Scientist: The target is a YlxR domain-containing protein: MEPVRTCVGCRARAPRSALLRVVSIDSILVPDERATMPGRGAWVHKTPACVDTALRRRAFVRALRVSGPLDAQTLENRLNGYGNKVNGSK

The starting binder is: QLHHFPWRRLSRRHRRRILRIMGREFRRYYRRGEYQKLYNALSQYLDQNGDDELLNALDDAVQAAEEAQ

Colleague: All structures and binding changes here come from a model's predictions, not from measurements.

Scientist: What do D59L and D60N do together in the binder's helix 4?

Colleague: Predicted binding is much weaker. The original aspartates form salt bridges, D59 with target R40 and D60 with target R65. The mutant has no reliable placement, plausibly because both negative charges are gone. The starting binder remains the parent sequence.

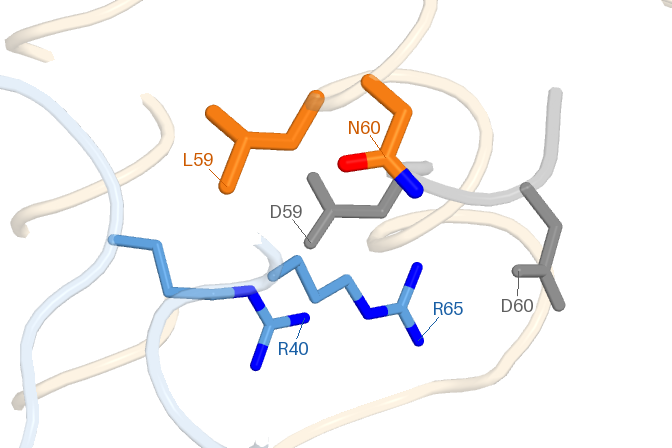
D59L and D60N are overlaid on the parent's pose near target R40 and R65, with old side chains gray, new ones orange and target residues blue. Here and below, any dashes link polar atoms that lie close in one sampled model; the description keeps to bonds found in a majority of the models.

Scientist: What about S43A with Q48R, in helix 3?

Colleague: Predicted binding is much stronger, and this becomes the parent sequence. A43 rests against target G39, as the serine did. R48 keeps the contacts with target R16 and A35 and adds a hydrogen bond to target R34's backbone, despite lying near R16's positive charge. That bond or the less polar alanine could help, but their contributions can't be separated.

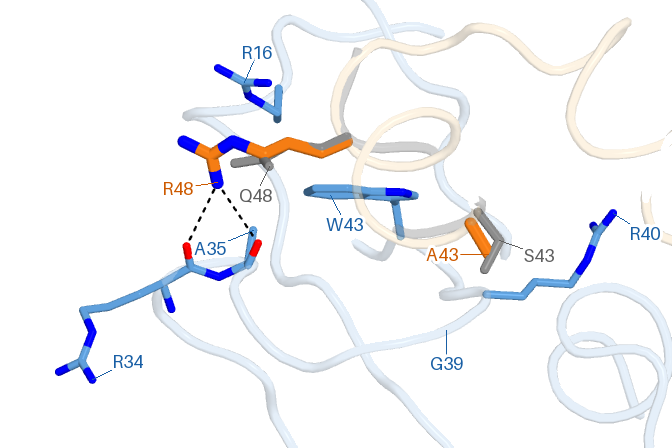
S43A and Q48R are shown with target R16, R34, A35 and G39.

Scientist: How does D59E fare?

Colleague: It is predicted to be very damaging. D59 pairs with target R40 and lies against R65, whereas the mutant cannot be placed confidently. Glutamate keeps the charge, so its extra length is the likely problem.

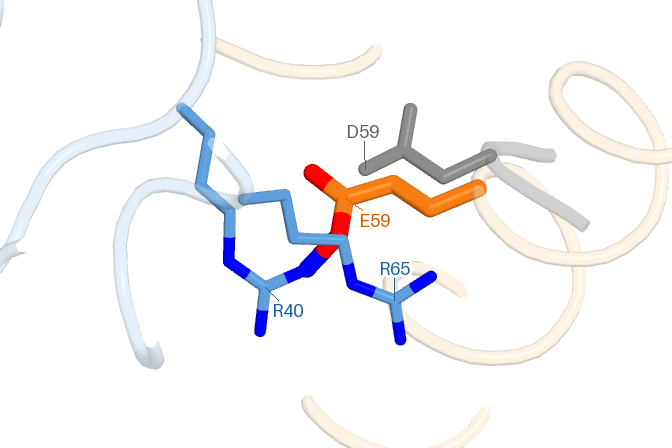
D59E is shown with target R40 and R65.

Scientist: And N40D, in helix 3?

Colleague: Predicted binding is essentially unchanged, so N40 stays. Both residues touch target P38 and form a backbone-to-backbone hydrogen bond with target G39. That bond needs no particular side chain, which may explain the tolerance.

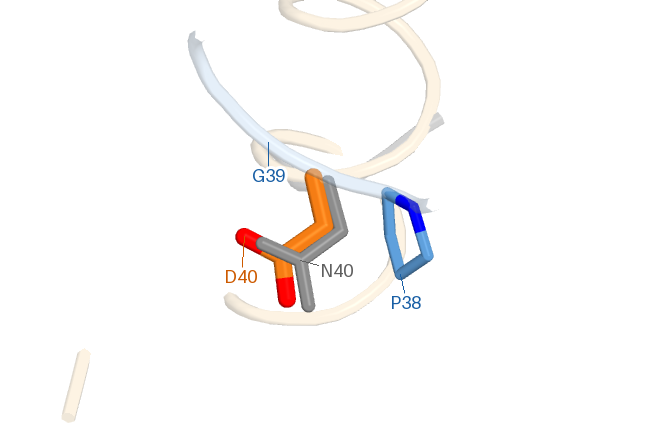
N40D appears beside target P38 and G39.

Scientist: What happens with L55Q and D59S in helix 4?

Colleague: The predicted effect is strongly negative. In the parent sequence, L55 lies against target R40 while D59 pairs with its charge. The mutant has no dependable bound arrangement, perhaps because that arginine loses both a nonpolar neighbor and an acidic partner.

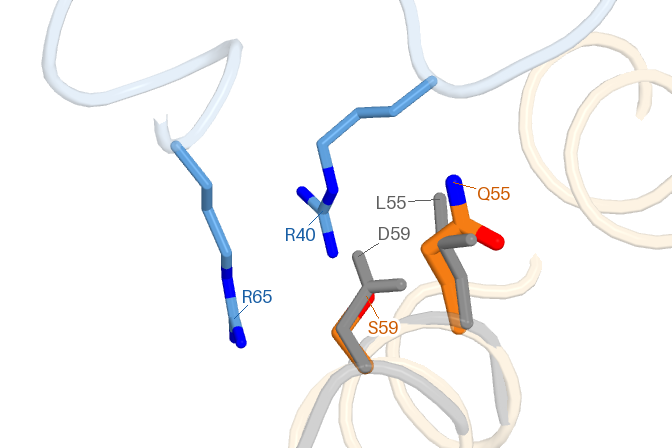
L55Q and D59S are overlaid on the parent's pose beside target R40 and R65.

Scientist: What does D47H do in helix 3?

Colleague: Predicted binding is greatly reduced. D47 forms salt bridges with target R5 and R21 and hydrogen bonds with target W43 and the backbone of G41. A bulkier, mostly neutral histidine probably cannot sustain that network, and where the mutant sits is uncertain.

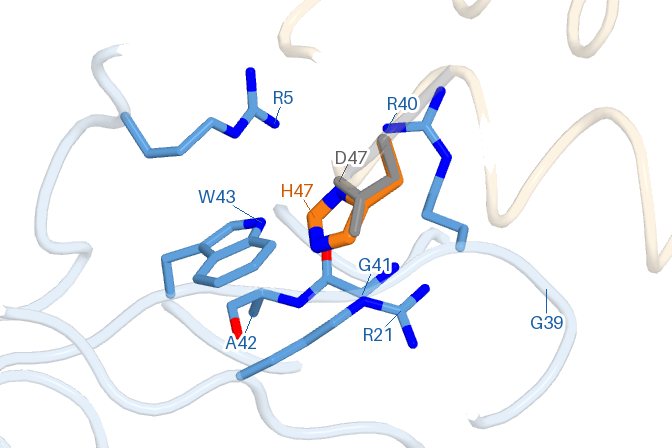
D47H is overlaid on the parent's pose among target R5, R21, G41 and W43.

Scientist: How about R48Y?

Colleague: Predicted binding is improved, making this the parent sequence. Y48 gives up the hydrogen bonds to the target backbone at R34 and A35, but adds one to target R16 and packs against A35. Binder D59 also gains packing against target R40. Replacing a positive charge beside R16 with a neutral, hydrogen-bonding ring plausibly relieves repulsion.

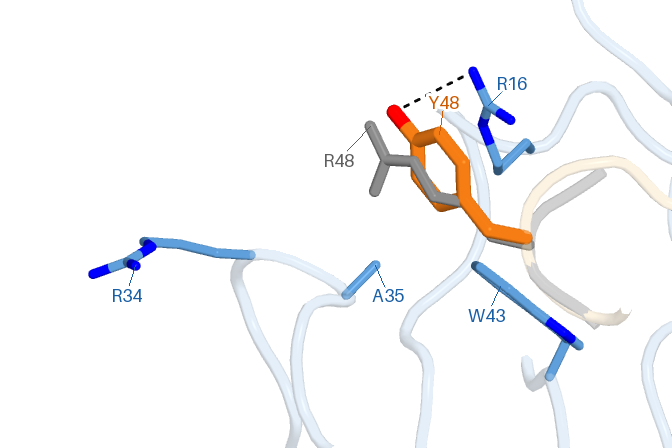
R48Y is shown with target R16, R34, A35 and W43.

Scientist: And A43V?

Colleague: Predicted binding is far weaker. Alanine touches only target G39, while valine also reaches target R40, and binder N56 loses its hydrogen bonds to target R40 and R65. The branched side chain may crowd R40 and disturb the neighboring bonds.

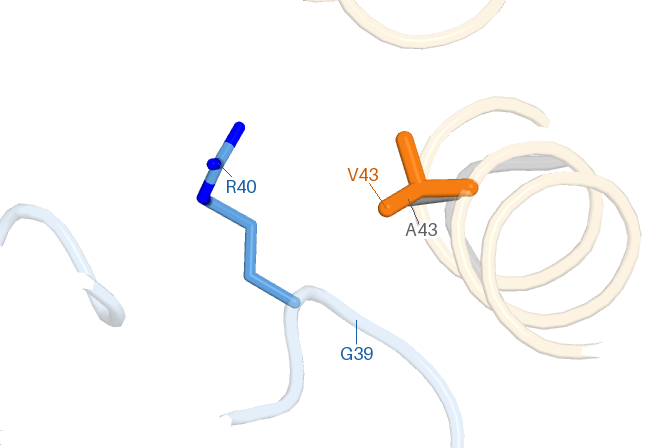
A43V appears beside target G39 and R40.

Scientist: What comes of N40L with A43N?

Colleague: The pair is predicted to be highly damaging. Binder N40 and A43 both meet target G39, through a backbone bond and packing respectively, and the mutant finds no convincing position. Crowding at 43 would fit the valine result, but N40L may contribute too.

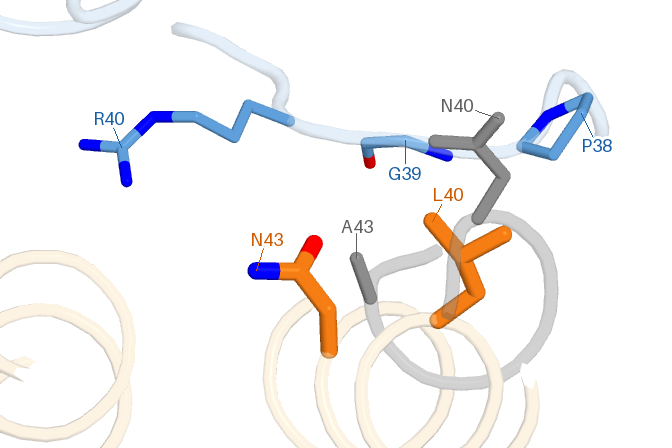
N40L and A43N are shown with target P38, G39 and R40.

Scientist: What does D59S do alone?

Colleague: Predicted binding is reduced. In this parent sequence, D59 forms salt bridges with both target R40 and R65. Serine manages only a hydrogen bond to R40, and new packing of binder N56 against R65 apparently doesn't make up for the lost charge.

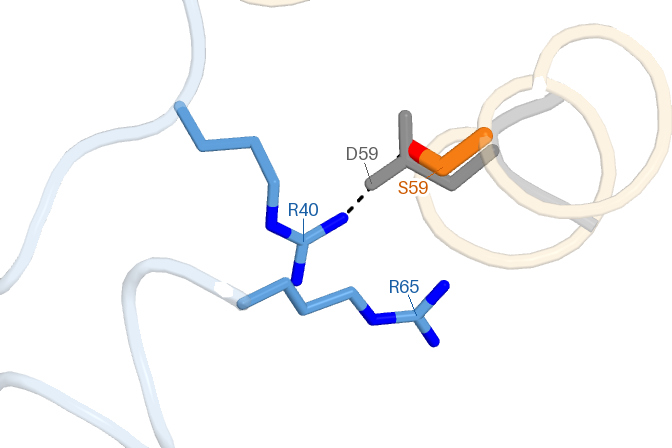
D59S appears with target R40 and R65.

Scientist: And Q44S, in helix 3?

Colleague: The predicted effect is negative. Q44 hydrogen-bonds to target A35's backbone and lies along T36, M37 and P38. Serine keeps only P38 of these and adds a backbone bond to target G39, while binder D59 loses its packing against target R40. Serine seems too short to span this loop.

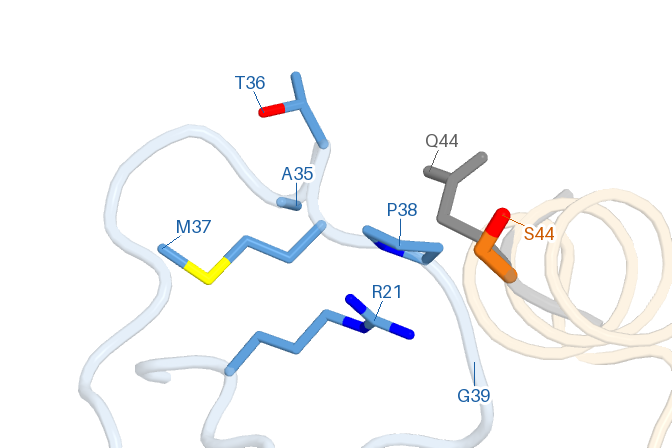
Q44S is shown along the target loop from A35 to G39.

Scientist: How do D59E and D60L fare together?

Colleague: Predicted binding is much weaker. E59 retains salt bridges with target R40 and R65, but L60 makes no lasting contact where D60 paired with R65. That loss may matter, although D59E alone is already very damaging in an earlier parent's prediction.

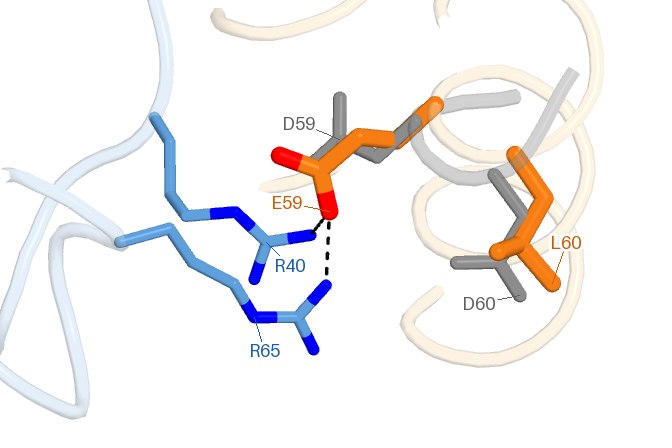
D59E and D60L appear beside target R40 and R65.

Scientist: What about Y39F with L46A, in helix 3?

Colleague: Predicted binding is sharply reduced, with no trustworthy placement. Y39 only grazes target R40 and L46 has no consistent target contact, so the contacts don't explain this. Shrinking the leucine might loosen the binder's own fold.

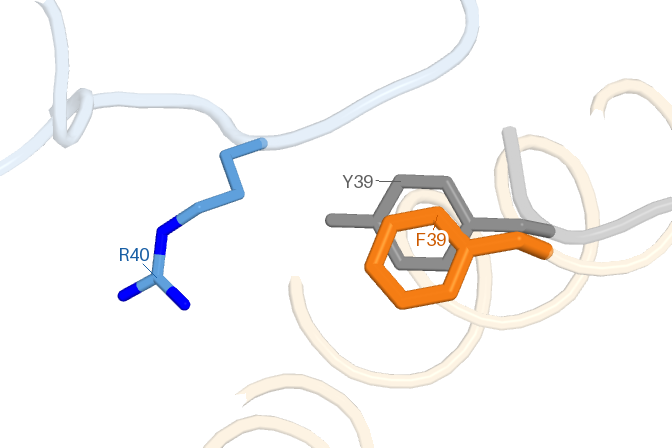
Y39F is shown near target R40.

Scientist: And N40Y with Y48G?

Colleague: The predicted effect is strongly negative, and the binding arrangement is unresolved. N40 bonds to target G39 through its backbone, while Y48 rests against target R16 and A35. Glycine removes that ring and may destabilize helix 3, though a bulky tyrosine at 40 could also interfere.

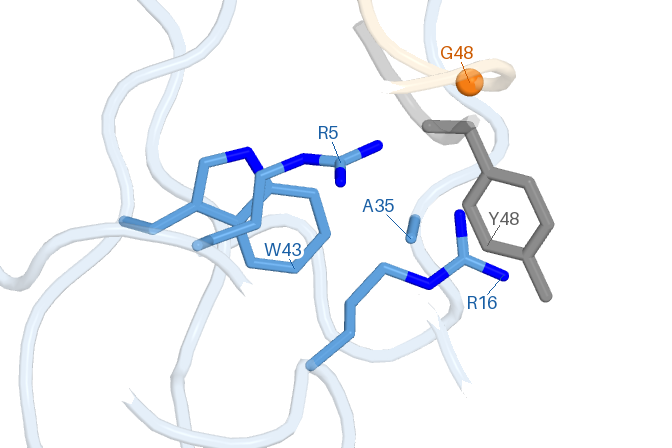
Y48G is shown with target R5, R16, A35 and W43.

Scientist: What happens with N56Q and D59E in helix 4?

Colleague: Predicted binding is far weaker. N56 hydrogen-bonds to target R40 and R65, but Q56 bonds only to R65. E59 touches both arginines yet loses the salt bridge to R65. Both edits lengthen a side chain without changing its chemistry, suggesting that spacing matters, though neither is isolated here.

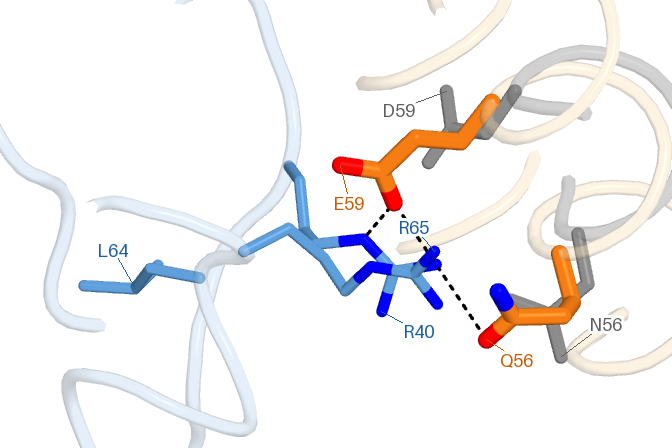
N56Q and D59E appear with target R40, L64 and R65.

Scientist: How does L46K fare?

Colleague: It is predicted to be very damaging, and the mutant cannot be positioned reliably. L46 has no persistent target contact, so lost contacts offer no explanation. As with the mutant containing L46A, the binder's internal packing may suffer.

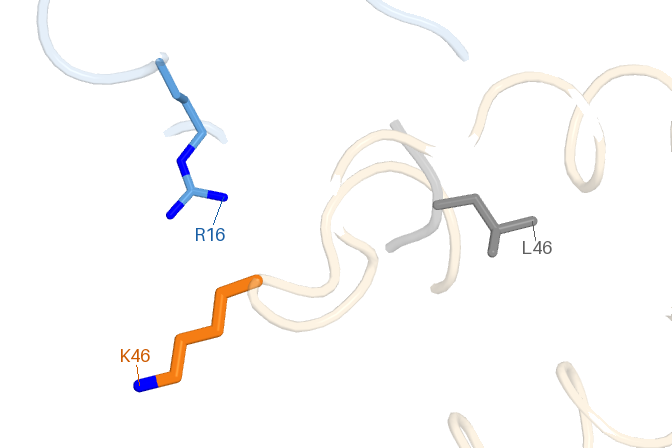
L46K is overlaid on the parent's pose near target R16.

Scientist: Which design is best overall?

Colleague: The one carrying S43A and Q48Y relative to the start, with much stronger predicted binding and a confidently modelled interface: QLHHFPWRRLSRRHRRRILRIMGREFRRYYRRGEYQKLYNALAQYLDYNGDDELLNALDDAVQAAEEAQ

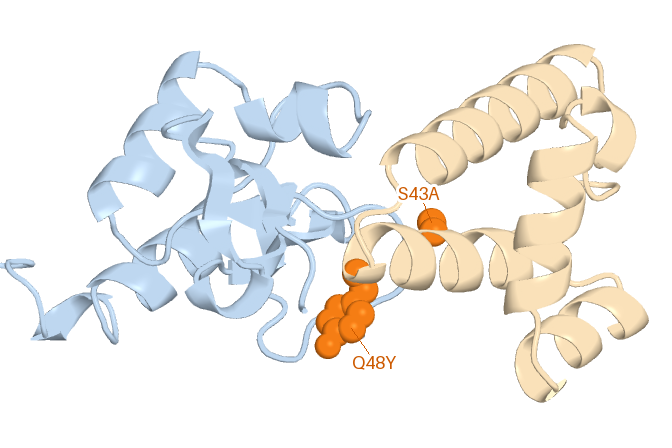
The final complex shows the target in pale blue and the binder in pale orange, with binder A43 and Y48 as orange spheres.

Scientist: So what does this target want from a binder?

Colleague: The predictions favor well-placed acids facing its arginines: binder D47 against target R5 and R21, D59 against R40 and R65, and D60 against R65. Binder D52 also pairs with target R5, though no edit tests it. Binder L55 supplies nonpolar packing against target R40, and N56 offers a short amide to target R40 and R65.

Along binder helix 3, they favor a small residue at 43 against target G39, a long glutamine at 44 along target A35 to P38, and tyrosine over arginine at 48 beside target R16. Position 40 bonds through its backbone and tolerates asparagine or aspartate. They argue against enlarging 43, shortening 44, replacing the leucine at 46, removing the charge at 47 or 59, and lengthening D59 even to glutamate.